# Side-chain replacements in a minibinder against a DUF664 domain-containing protein

The site on this DUF664 domain-containing protein from Actinomycetes posed a mixed chemical problem: aromatic rings, histidines and acidic groups lay beside loops with exposed backbone. A binder had to cover nonpolar surface while accommodating polar groups that would otherwise face water.

Target sequence: MTHRHEDAPADEAGHGSEPSADDETRAMLLAWLGSKRRHVLAQVEAMTPEDRRTARLPSGWTPLGLVQHLTVDVERFWFAHTLAGEDVDLPEGYAGWQVAAVEDGGPHDQAVLDGYRHECVHSDEVATSLDLDDPPTRPAELPYSSLHEVLLHVLVETATHAGHLDAVRELADGGQRLVLDAPTQP

Starting 90-residue binder: MTLRELLRRIGVEDREERREIFRPLFGPEPVPERIREELREILRAIIERALREPSPEERREALRRYVRVLGRHLEPGAYPTPEDLEEILR

Modelled complex:
Amino acid sequence: MTHRHEDAPADEAGHGSEPSADDETRAMLLAWLGSKRRHVLAQVEAMTPEDRRTARLPSGWTPLGLVQHLTVDVERFWFAHTLAGEDVDLPEGYAGWQVAAVEDGGPHDQAVLDGYRHECVHSDEVATSLDLDDPPTRPAELPYSSLHEVLLHVLVETATHAGHLDAVRELADGGQRLVLDAPTQP
Amino acid sequence: MTLRELLRRIGVEDREERREIFRPLFGPEPVPERIREELREILRAIIERALREPSPEERREALRRYVRVLGRHLEPGAYPTPEDLEEILR
Repeated sequence: MTHRHEDAPADEAGHGSEPSADDETRAMLLAWLGSKRRHVLAQVEAMTPEDRRTARLPSGWTPLGLVQHLTVDVERFWFAHTLAGEDVDLPEGYAGWQVAAVEDGGPHDQAVLDGYRHECVHSDEVATSLDLDDPPTRPAELPYSSLHEVLLHVLVETATHAGHLDAVRELADGGQRLVLDAPTQP
Repeated sequence: MTLRELLRRIGVEDREERREIFRPLFGPEPVPERIREELREILRAIIERALREPSPEERREALRRYVRVLGRHLEPGAYPTPEDLEEILR
């Protein structure tokens, strides 16, 4: 180990056939995030249309509003807008929680849930196109300076809201969910 | 020093400018006093952080960015009205 300076350049090594530690870390974070996104969707899908629009905590959020918030303020803001620099529609502040009032909730609710699914697919495309240490394209002026930090933030926020939905679901209809999901389970 | 006085150091001097800068925080209903107190502490930290930038333009841009981030982290019951904001800034 005494000749490190004169070892062959890394660009000649052809190391592309094995995942780097960074590739494995990114994959692990995305798998856990996917697990929490599915957790959110499963809870909201199990609710009636009326329960999806009912605020049961004093903080005033509704389950469907929470999904909209995760779509636009979390997934789209961090991945499409901040990391990738795309020109996307972002509501401001409170508007990200707002879902249009409709008489028949069923088809509208599915459009909101599908919007979240579609945004999450795009987020994964953005994340897999970047290295963990890559900075955001937009100067976000945020404490997060890399894909890695963004992934941790989004994972923590999504998991926290999944727990909020667990509590609200139990209040609404007594339904309960297992506290642990494996990141690879459908 | 009041938050309004700190904002003047950033170059945000009148109600219309404050309304424009803080628009991402506004919600439809007044918030409870405990929320106003929490927001005051957070806004002080954000404004003081923005003041660390070297130029007036950079201070204003930093403040806008911090406010937008804060607005994405609030729960629905924590969005102040513009009137709440003016009380907070006093």

The starting binder engaged the site mainly through helix 4 and the following loop. Each round made replacements in the template, meaning the best design up to that point. All structures and outcomes were computational predictions, untested by experiment.

## Round 1: G77N

Following G77N, the predicted complex was far more stable. The loop glycine had formed a backbone-to-backbone hydrogen bond with target S59. Asparagine kept it, rested against S59 and hydrogen-bonded to the backbone of target P58, probably anchoring the loop more firmly. Binder H73 also gained a hydrogen bond to target H153. This design became the template.

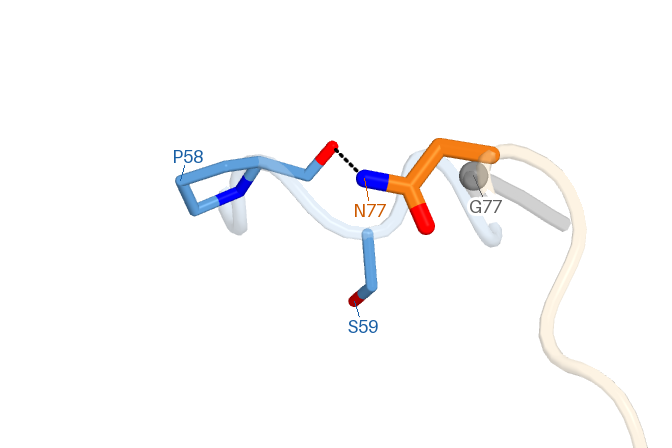
G77N beside target P58 and S59, with the old side chain in gray, the new one in orange and target residues in blue. These views use one predicted model apiece and draw its polar contacts as dashes; the discussion ignores those that don't recur across predictions.

## Round 2: L74M

Relative to the template, L74M seemed to leave predicted complex formation unaffected. Both residues hydrogen-bonded to target W97 through the binder's loop backbone, which may explain why the exchange mattered little. Leucine was retained.

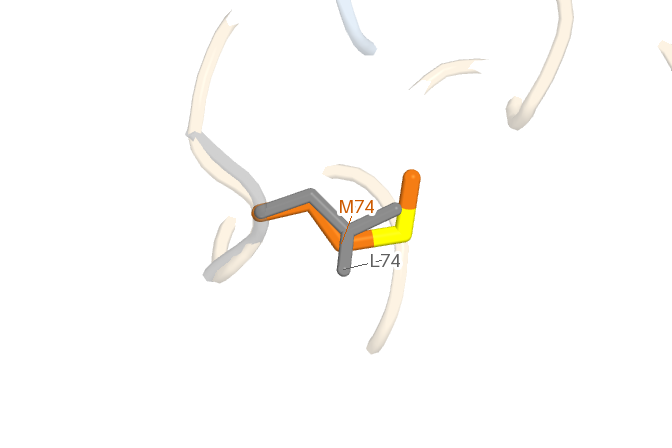
L74M, with no target residue near enough to be drawn.

## Round 3: E75Y

With E75Y in place, modelled binding was stronger than for the template. The loop glutamate had touched and hydrogen-bonded to target S59. Tyrosine lay against target S59, W61, W97 and H161 and hydrogen-bonded to H164. Its ring presumably suited these aromatic surroundings better than a carboxylate, and it was carried forward.

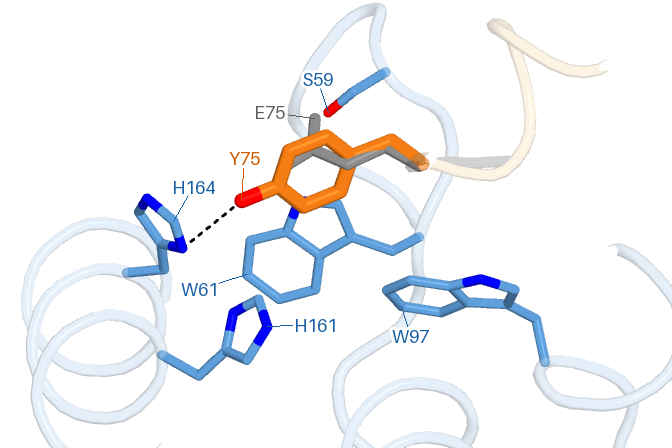
E75Y among target S59, W61, W97, H161 and H164.

## Round 4: P76H

Following P76H, the computed complex was less stable. Histidine kept the loop proline's contacts with target G60, W61 and W97 and added hydrogen bonds to Y94 and the S59 backbone. Nearby, binder H73 lost its hydrogen bond to target E157, and binder Y75 traded its bond to target H164 for bonds to S59 and W61. Proline may have held the loop in a better shape, and it was kept.

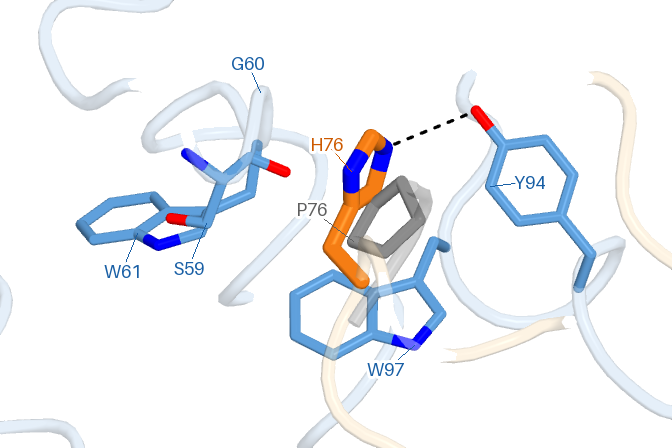
P76H with target S59, G60, W61, Y94 and W97.

## Round 5: P24R

Compared with the template, P24R was predicted to disfavor complex formation. This helix 2 proline had only grazed target E92 and G93, whereas arginine formed a salt bridge with E92. However, binder Y66 lost contact with target L142, and binder H73 lost its hydrogen bond to target E157. The new ion pair apparently did not compensate, and the template stood.

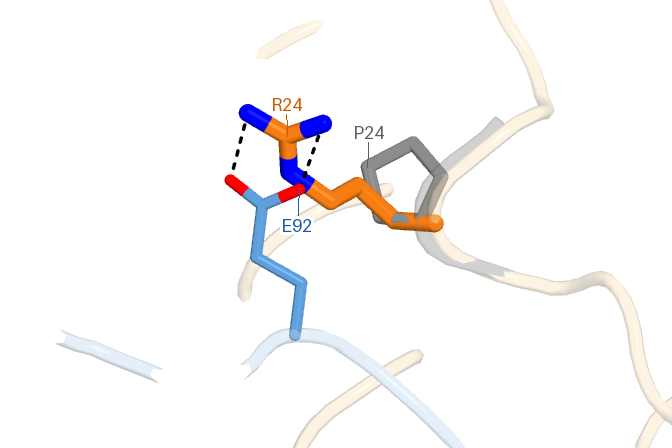
P24R beside target E92.

## Round 6: I21F and R68M

With I21F and R68M in place, predicted binding was stronger. Position 21, in helix 2, made no lasting target contact before or after. In helix 4, R68 had paired with target E92 in the starting design but had no steady partner in the template, whereas methionine settled against target F77. Binder R49 also gained a hydrogen bond to the backbone of target L142, although it and binder Y66 stopped packing there. Methionine generally suits aromatic neighbors, but neither replacement was tested alone, so credit could not be assigned. Both were carried forward.

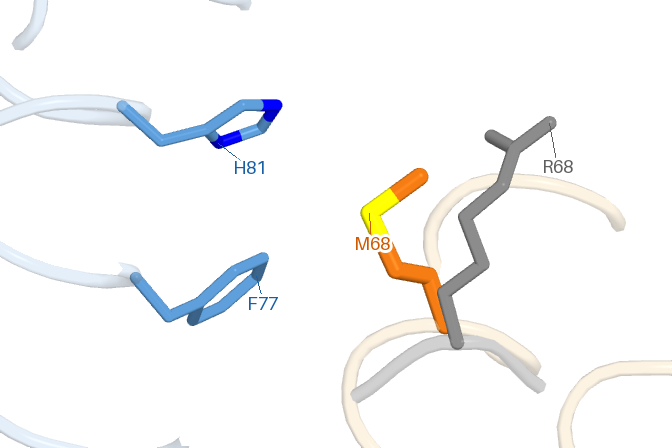
R68M near target F77 and H81.

## Round 7: Y75P and N77G

Following Y75P and N77G, the modelled complex was far less stable. Tyrosine had contacted target S59, W61, W97, H161 and H164, while proline merely brushed W97. Glycine kept the backbone bond to target S59 but lost the packing there and the bond to P58. This round alone could not apportion the loss between the two loop replacements, and neither was adopted.

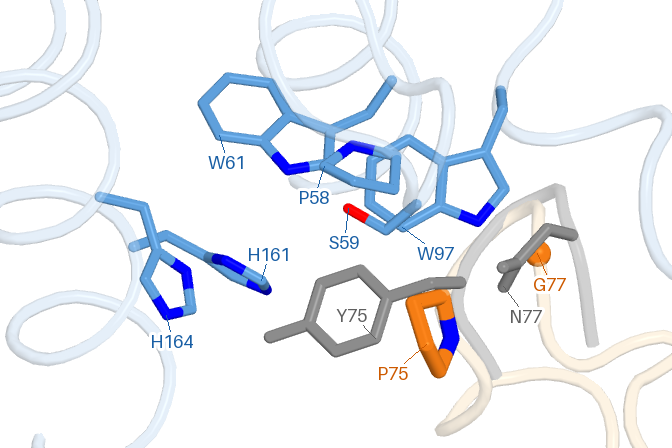
Y75P and N77G with target P58, S59, W61, W97, H161 and H164.

## Round 8: R72E

Relative to the template, R72E seemed to disfavor complex formation in the prediction. The helix 4 arginine had lain against target D73 and F77, forming a salt bridge with D73 and a hydrogen bond to the P91 backbone. Glutamate preserved the packing but lost both polar interactions and brought a like charge close to D73, a plausible account of the decline. Arginine stayed.

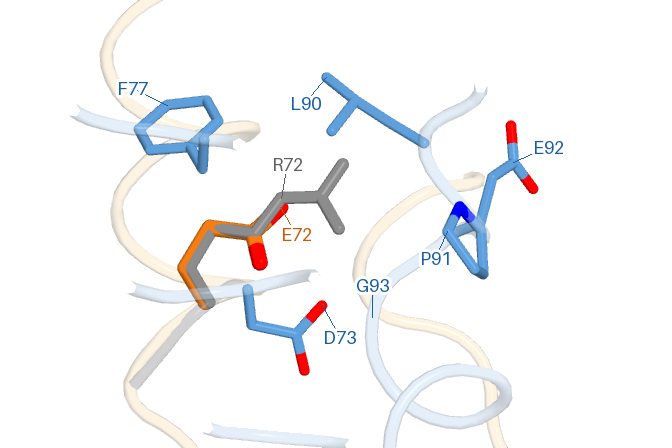
R72E with target D73, F77 and L90 through G93.

## Round 9: N77G

With N77G alone in place, computed binding was weaker than for the template. The backbone bond to target S59 again survived, while the S59 packing and P58 hydrogen bond disappeared, as did the bond from binder R49 to target L142. The decline was smaller than in round 7, suggesting that Y75P had carried its own cost. Asparagine was retained.

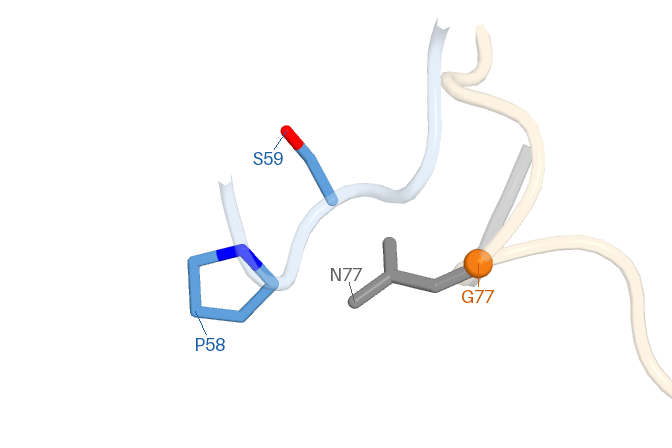
N77G beside target P58 and S59.

## Round 10: R49K

Following R49K, the predicted complex was about equally stable. The helix 3 arginine had touched target E141 and hydrogen-bonded to the L142 backbone, whereas lysine simply leaned on L142. That bond therefore appeared dispensable when a long, positive side chain remained in contact. The template was unchanged.

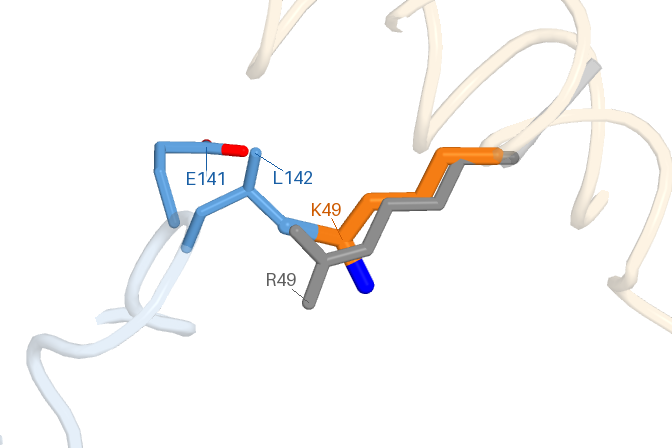
R49K beside target E141 and L142.

## Round 11: G71R

Against the template, G71R was predicted to disfavor complex formation strongly. The helix 4 glycine had scarcely reached target G93. Arginine pressed against it, while binder R49, R65 and Y66 lost interactions with target L142, P139 and E141, respectively. The added bulk may have shifted the binder away from that target loop. Glycine was kept.

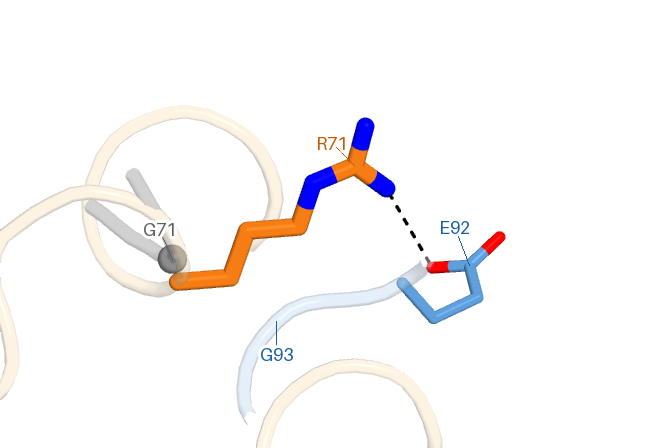
G71R beside target E92 and G93.

## Round 12: R72Q

With R72Q in place, modelled binding was far weaker. Glutamine still touched target D73 and F77 but formed neither the salt bridge nor the P91 hydrogen bond, and binder Y75 lost contact with target H164. Since a neutral residue also fared badly, losing arginine's polar interactions probably mattered more than charge repulsion. The contacts did not clearly explain why glutamine did worse than glutamate. The replacement was discarded.

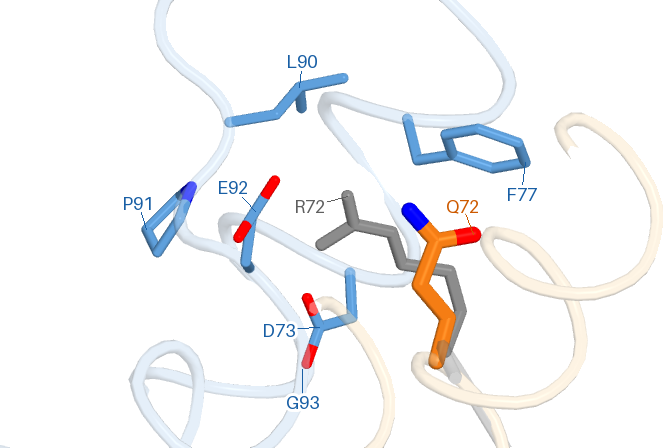
R72Q with target D73, F77 and L90 through G93.

## Round 13: R49D

Following R49D, the computed complex was less stable. Aspartate held neither of arginine's contacts with target E141 and L142, and binder V69 parted from target W78. Given that lysine had been tolerated, this position near acidic E141 seemed to need length, positive charge or both. Arginine remained.

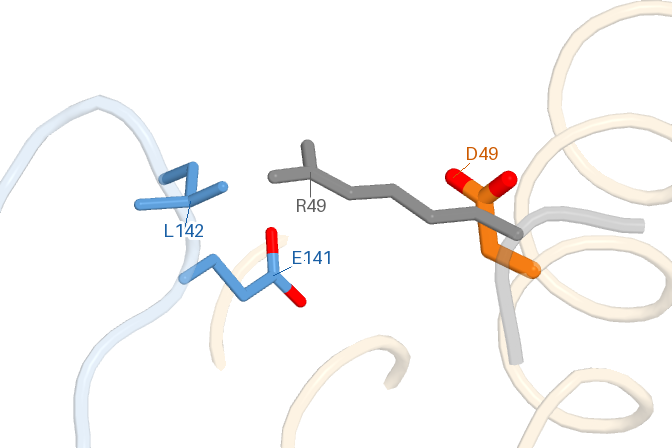
R49D near target E141 and L142.

## Round 14: P76M

Relative to the template, P76M appeared to disfavor the predicted complex. Methionine kept proline's contacts with target G60, W61 and W97 and reached Y94, while binder P24 gained a backbone hydrogen bond with target G93. As with histidine, added contacts brought no benefit, hinting that proline's backbone restraint mattered more. Proline was retained.

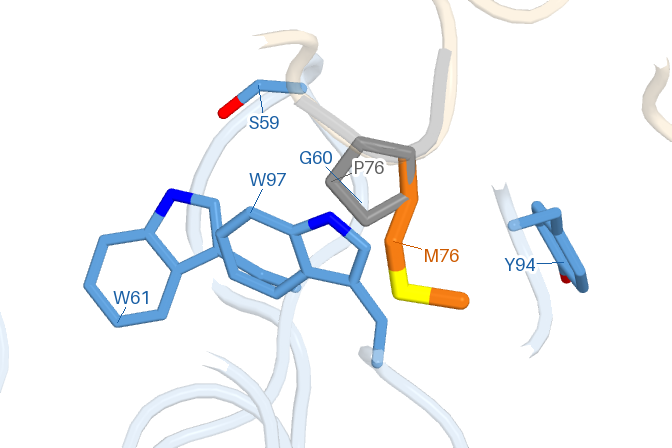
P76M with target S59, G60, W61, Y94 and W97.

## Round 15: R72Y and Y79W

With R72Y and Y79W in place, binding was expected to be far weaker. Tyrosine at position 72 rested on target D73 and F77 without arginine's salt bridge or P91 hydrogen bond. At loop position 79, tryptophan still touched target G93 and Y94 but lost the G93 backbone bond and the W97 contact. Earlier rounds made R72Y a likely contributor, although the effect of Y79W was not isolated. Neither was kept.

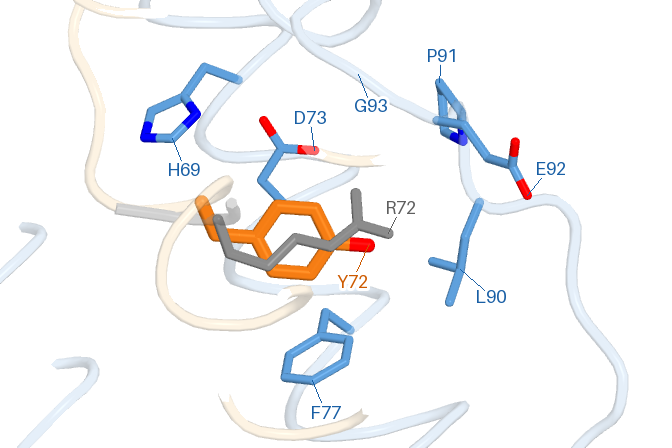
R72Y with target H69, D73, F77 and L90 through G93.

## The final design and what the predictions favored

The best design was the template from round 6, carrying I21F, R68M, E75Y and G77N. It was predicted to bind far better than the starting design, with a confidently modelled interface.

Final sequence: MTLRELLRRIGVEDREERREFFRPLFGPEPVPERIREELREILRAIIERALREPSPEERREALRRYVMVLGRHLYPNAYPTPEDLEEILR

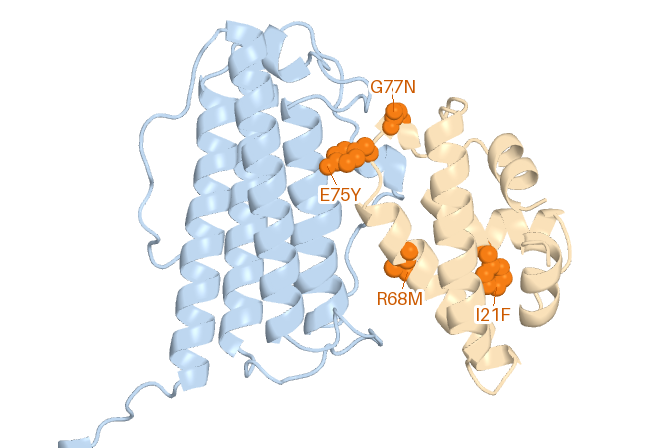
The final complex, with the target in pale blue, the binder in pale orange and side chains that differed from the start as orange spheres.

The predictions favored an interface carried by binder helix 4 and the following loop. On the helix, they favored arginine at 72, bridging target D73 and the P91 backbone, beside a small glycine at 71. Nonpolar binder M68 and V69 covered target F77, although M68 was tested only together with F21. In the loop, they favored tyrosine at 75 against the target's tryptophans and histidines, proline at 76, and asparagine at 77 bonding to target backbone, with binder Y79 lying on target G93, Y94 and W97. Binder position 49 accepted either arginine or lysine.

The predictions argued against removing arginine from binder position 72, adding bulk at 71, stripping the side chain from 77, placing aspartate at 49, or exchanging the prolines at 24 and 76 for the larger residues tried, even when these made more contacts.